Student: A phenylalanine on a helix stands out in this site, among acidic side chains and prolines. The target is a KTSC domain-containing protein from Ferrovibrio, possibly just one domain of it.

Target sequence: MALTKLVMNPVKSSNLSAVGYDPESKTMRVEFNGGARHDYSGITPEQFTDFMSAESKGKHFHKNFRSRSSKPVRDTD

The starting antibody Fv: VH: EVQLVESGGGLVQPGGSLRLSCAASGYTFSTYSIHWVRQAPGKGLEWIGGIRPSDGNTIFSPKFKGRFTISADTSKNTAYLQMNSLRAEDTAVYYCARVDDALAIDYWGQGTLVTVSS VL: DIQMTQSPSSLSASVGDRVTITCRASSSVFQSLFHWYQQKPGKAPKLLIYSTSKLQSGVPSRFSGSRSGTDFTLTISSLQPEDFATYYCQQINVVPIGWTFGQGTKVEIK

How should I read the results?

Tutor: Every structure and every change in binding here is a computational prediction, and none is an experimental observation. H: and L: mark the binder's heavy and light chains, numbered sequentially along each, and unprefixed residues belong to the target. Each step is compared with the running best, initially the starting design, which the model cannot place confidently.

Student: What does H:N57L/L:F30I do?

Tutor: It is predicted to impair binding. An amide in CDR-H2 and an aromatic ring in CDR-L1 both become branched hydrocarbons. Neither design has a reliable pose, so contacts cannot explain the drop.

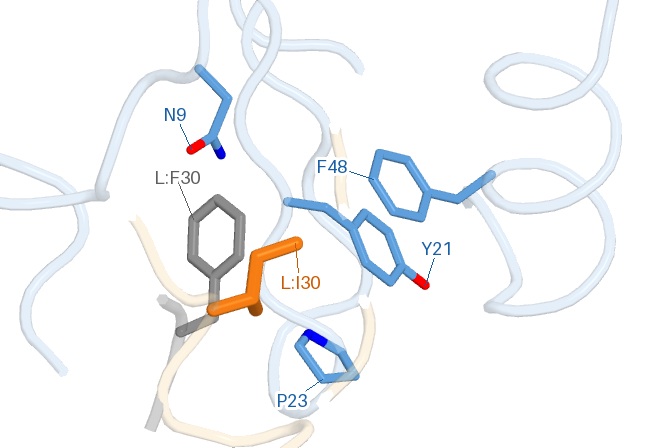
L:F30I near N9, Y21, P23 and F48, with the old binder laid onto the new pose; in close-ups, old side chains are gray, new ones orange and target residues blue. Here and below, any dashes link polar atoms that lie close in one sampled model; a bond that most other predictions lack is treated as absent in the text.

Student: And H:I59V/L:F30Y?

Tutor: That design is far more likely to bind, by the model, and becomes the running best. A confident pose appears, with L:Y30 resting against P23 and E24 in a target loop, while H:V59 in CDR-H2 only grazes S53. Tyrosine plausibly suits this spot, offering a flat ring to the proline and a polar tip beside the acid, though the substitutions share the credit.

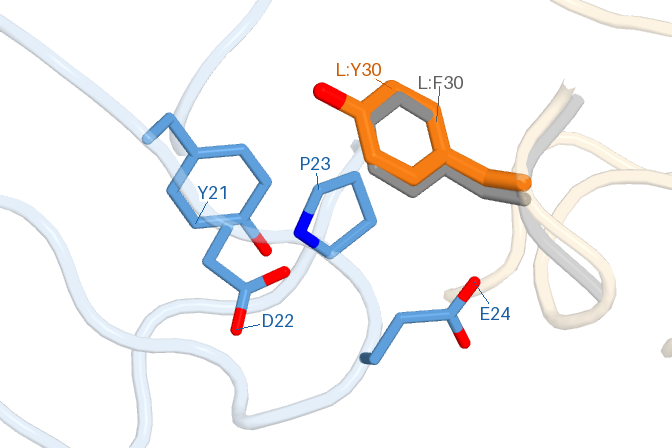
L:F30Y with target residues Y21, D22, P23 and E24.

Student: How does H:S33L/H:R52N fare?

Tutor: It is predicted to impair binding severely. In the running best, H:S33 in CDR-H1 hydrogen-bonds to E46, and H:R52 in CDR-H2 forms salt bridges with E46 and D50 on a target helix. Leucine has no hydroxyl, and asparagine is short and neutral. Weakening both holds on E46 may be why the pose becomes uncertain.

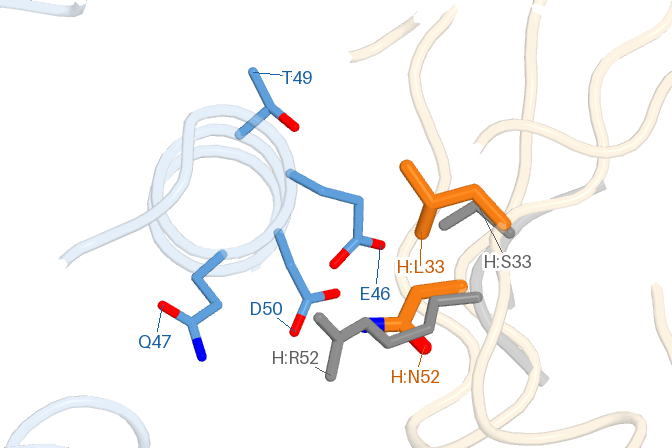
H:S33L/H:R52N laid onto the earlier pose, beside E46, Q47, T49 and D50.

Student: What about H:S33H/L:Y30G?

Tutor: By the model, it is far less likely to bind, and again no pose is dependable. Glycine removes the ring covering P23 and E24. Histidine can hydrogen-bond, but may be too bulky where serine meets E46. Either could be responsible.

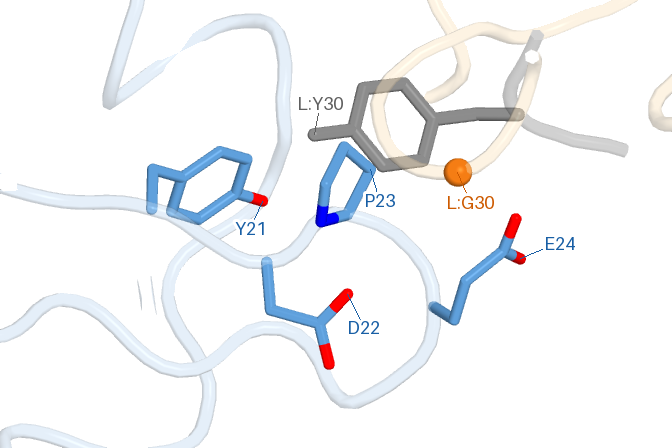
L:Y30G laid onto the earlier pose, near Y21, D22, P23 and E24.

Student: Suppose we take L:Q31I/L:V94T.

Tutor: Predicted binding is impaired. Position L:31 keeps its backbone hydrogen bond to E24. In CDR-L3, L:V94 lies against F48 and T49, whereas the more polar threonine retains only F48. Elsewhere, H:S33 gains a backbone bond to E46, but H:N57 loses its bonds to D50, and H:D101 sits close to the like charge of E46. The cost seems spread across the interface.

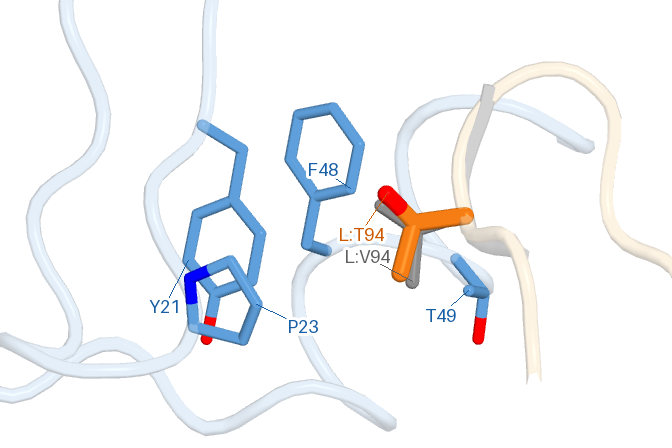
L:V94T with Y21, P23, F48 and T49.

Student: What happens with L:Q31R/L:I97H?

Tutor: This pair is less likely to bind, by the model. L:R31 keeps the backbone bond to E24 without adding a salt bridge, and L:H97 in CDR-L3 contacts T49 just as isoleucine does. The contacts leave the decline unexplained.

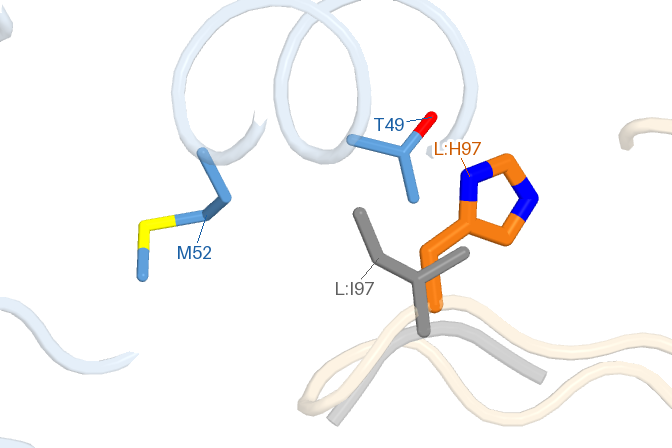
L:I97H beside T49 and M52.

Student: And H:R52Y/H:A102M?

Tutor: It is predicted to improve binding and becomes the running best. H:Y52 gives up arginine's salt bridges, but lies along E46, T49 and D50 and hydrogen-bonds to T49. In CDR-H3, alanine only brushes P45, while H:M102 reaches both P45 and K26. H:S33 also gains a backbone bond to E46. Broader packing apparently outweighs the lost charge pairing, though neither substitution is tested alone.

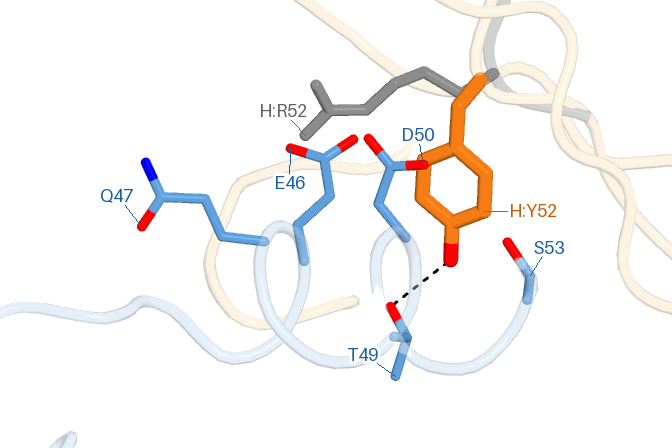
H:R52Y with E46, Q47, T49, D50 and S53.

Student: How about L:Y30I/L:L33V?

Tutor: The model makes it much less likely to bind. L:I30 leaves E24 and sits against Y21, P23 and F48. L:L33 in CDR-L1 spans P23 and P45, but the shorter valine reaches only P23. The pose shifts, and although H:S54 picks up a bond to E46, H:S33 loses its own and H:D55 comes near that acid. The original pair probably helps keep both chains aligned on the target.

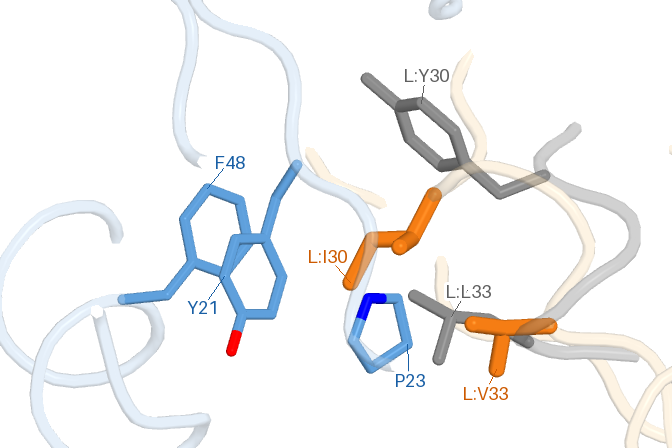
L:Y30I/L:L33V near Y21, P23 and F48, with the old binder laid onto the new pose.

Student: What does H:D101W/L:S32R give?

Tutor: Binding is predicted to be greatly impaired, and the model can no longer settle on a pose. H:D101 in CDR-H3 rests on T44 and makes a backbone-to-backbone bond with E46. L:S32 in CDR-L1 bonds to E24 through both backbone and side chain. Such close approaches may leave no room for large replacements, even an arginine whose charge complements E24.

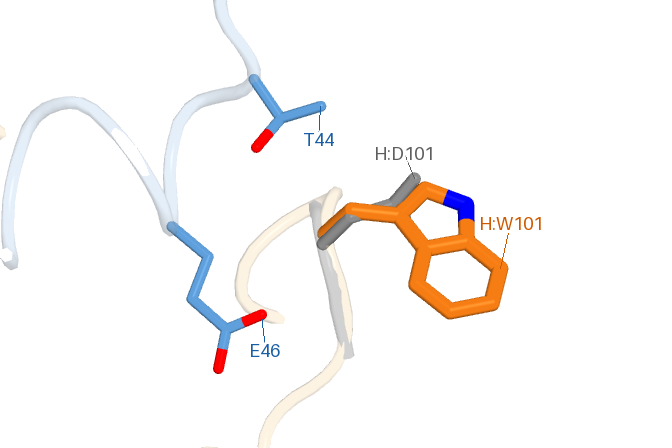
H:D101W laid onto the earlier pose, beside T44 and E46.

Student: And H:D55H/H:L103T?

Tutor: Predicted binding is essentially unchanged, so the running best stays. H:D55 in CDR-H2 sits near D50, acid against acid. Histidine removes that repulsion, hydrogen-bonds to D50 and N64, and leans on H60. Meanwhile, H:L103 in CDR-H3 covers P45 and E46, and threonine keeps only P45. A gain and a loss may be cancelling.

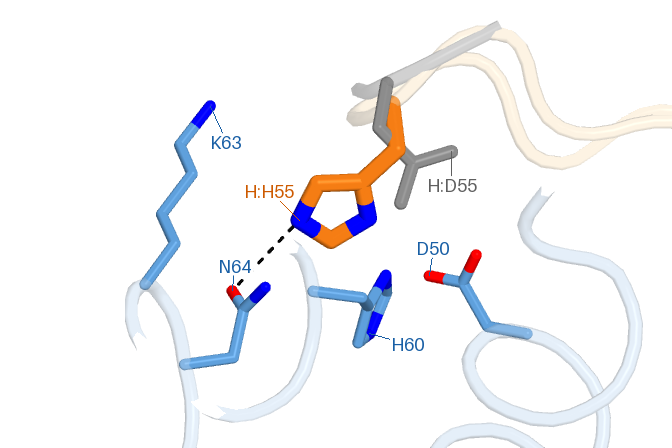
H:D55H with D50, H60, K63 and N64.

Student: What comes of L:Q31F/L:L33F?

Tutor: It is far less likely to bind, by the model. L:F33 adds Y21 to its contacts with P23 and P45, but L:F31 loses the backbone bond to E24. A few new packing contacts appear elsewhere, while H:S33 lets go of E46 and H:N57 of the D50 backbone. The extra bulk seems to buy packing at the expense of hydrogen bonds.

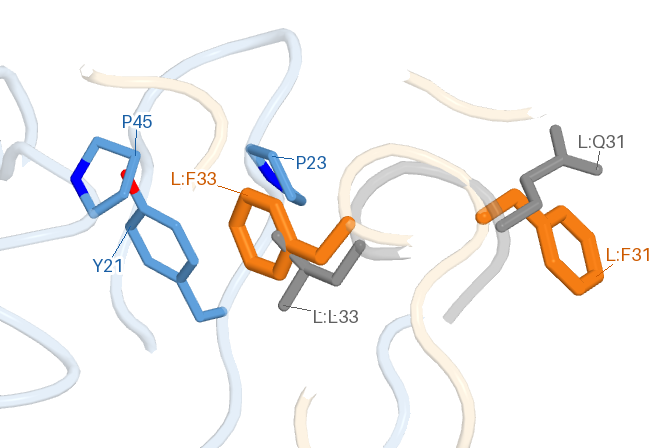
L:Q31F/L:L33F near Y21, P23 and P45, with the old binder laid onto the new pose.

Student: How does H:L103P/L:Y30D do?

Tutor: A large impairment of binding is predicted, with no trustworthy pose. Proline replaces the leucine over P45 and E46 and constrains the CDR-H3 backbone. Aspartate removes the ring from P23 and would put negative charge near E24. Both are plausible causes.

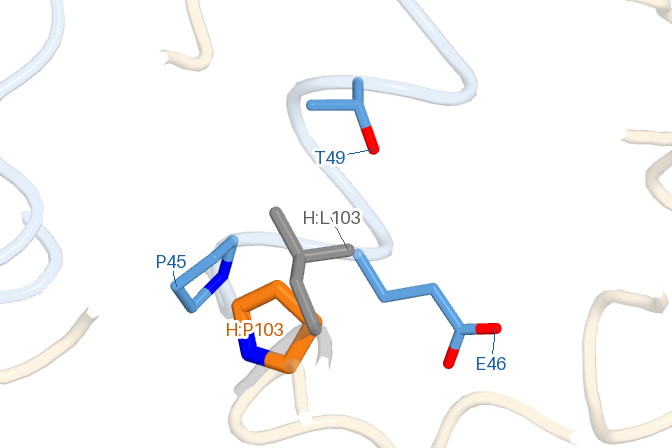
H:L103P laid onto the earlier pose, near P45, E46 and T49.

Student: What about H:D55S/L:G98M?

Tutor: This design is more likely to bind, by the model, and takes over as the running best. H:S55 turns the repulsion with D50 into a hydrogen bond, and nearby H:N57 gains one to H60. Position L:98 in CDR-L3 has no lasting target contact as either glycine or methionine. Serine offers the clearer explanation, but methionine could act indirectly on its loop.

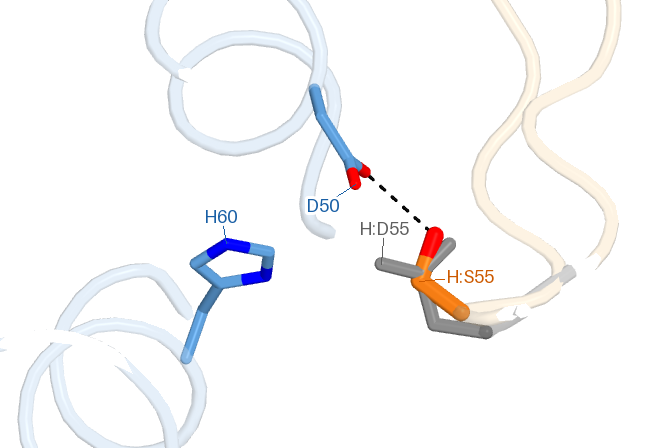
H:D55S with D50 and H60.

Student: And H:T58A/H:D101E?

Tutor: It makes no real difference to predicted binding, and is not kept. Position H:58 in CDR-H2 skims S53 either way. H:E101 preserves the T44 contact and the backbone bond with E46, suggesting that a slightly longer acid fits here.

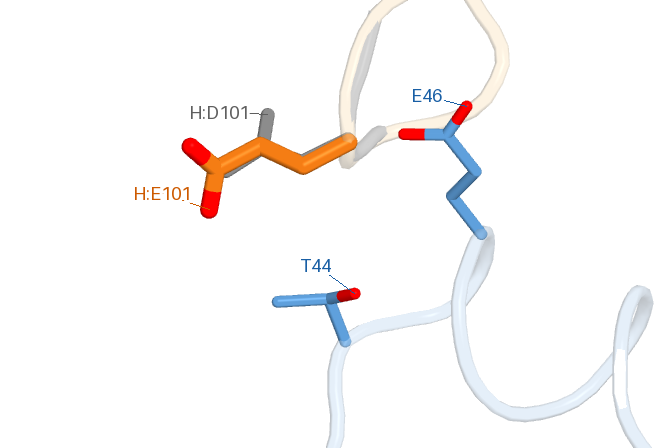
H:D101E beside T44 and E46.

Student: What does H:N57H/L:Y30K do?

Tutor: It is predicted to impair binding sharply. H:N57 bonds to H60 and to the side chain and backbone of D50, and packs against S53 and A54. The variant docks differently, with H:H57 at T4, K5 and L6, and L:K30 by T49 and S53, forming a salt bridge with D50. That bridge apparently cannot make up for losing the original arrangement.

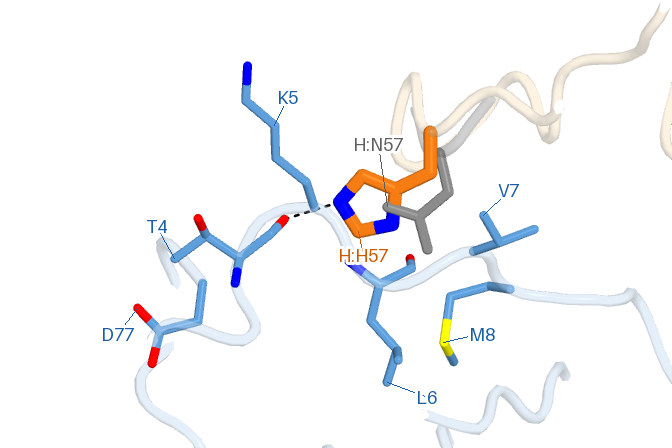
H:N57H near T4, K5, L6, V7, M8 and D77, with the old binder laid onto the new pose.

Student: And L:L33F/L:V94G?

Tutor: By the model, it is much less likely to bind. The binder adopts another pose, in which L:F33 meets Y21, P23 and F48 but loses P45. L:G94 gives up valine's packing on F48 and T49 and has only a faint contact with M52. Both designs containing L:F33 fare badly, hinting that leucine fits better, although each carries a second substitution.

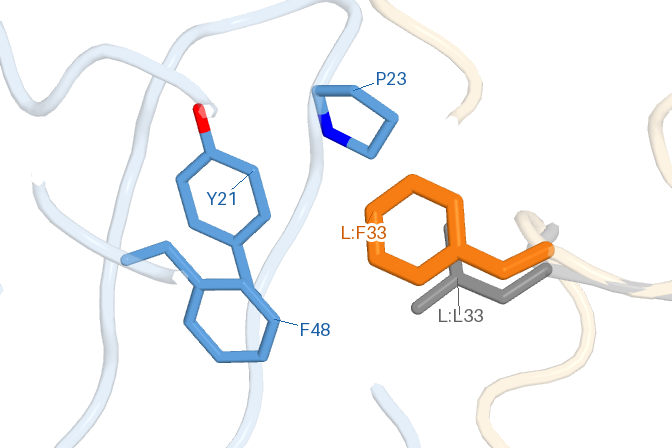
L:L33F near Y21, P23 and F48, with the old binder laid onto the new pose.

Student: Which design is best overall?

Tutor: The one carrying H:R52Y/H:D55S/H:I59V/H:A102M/L:F30Y/L:G98M. It has a confident interface and is far more likely to bind than the start, by the model.

Its sequence: VH: EVQLVESGGGLVQPGGSLRLSCAASGYTFSTYSIHWVRQAPGKGLEWIGGIYPSSGNTVFSPKFKGRFTISADTSKNTAYLQMNSLRAEDTAVYYCARVDDMLAIDYWGQGTLVTVSS VL: DIQMTQSPSSLSASVGDRVTITCRASSSVYQSLFHWYQQKPGKAPKLLIYSTSKLQSGVPSRFSGSRSGTDFTLTISSLQPEDFATYYCQQINVVPIMWTFGQGTKVEIK

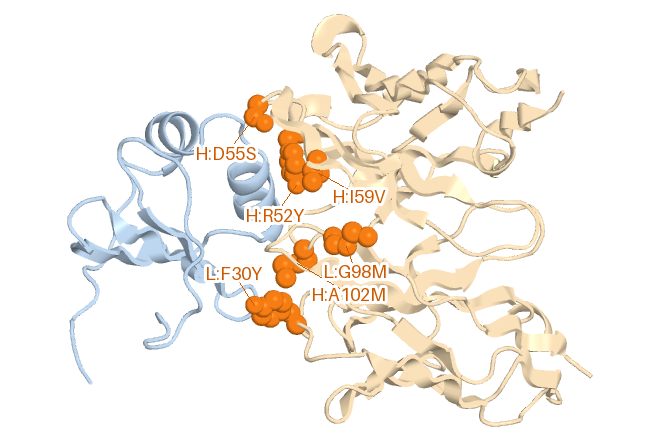
The whole final complex, with the target pale blue, the binder pale orange and side chains that differ from the start as orange spheres.

Student: So what does this target want from a binder?

Tutor: Along the acidic helix, the predictions favor neutral hydrogen-bonding side chains: a small H:S33 at E46, H:S55 and H:N57 at D50, and the ring of H:Y52 lying across E46, T49 and D50. Position H:101, as aspartate or glutamate, holds E46 backbone to backbone.

Around P45, they favor the nonpolar H:M102, H:L103 and L:L33. The loop containing P23 and E24 takes tyrosine at L:30, backed by hydrogen bonds from L:Q31 and L:S32. The aliphatic L:V94, L:V95 and L:I97 cover the patch formed by F48, T49 and M52.

Since the substitutions come in pairs, individual blame remains an inference. Still, the predictions argue against replacing L:Y30, enlarging H:S33 or L:S32, putting a large ring at H:101 or L:33, trimming L:L33 or L:V94, and leaving an acid beside D50. No step that adds arginine or lysine improves predicted binding, so on this acidic surface, close packing and well-placed hydrogen bonds appear to matter more than opposite charge.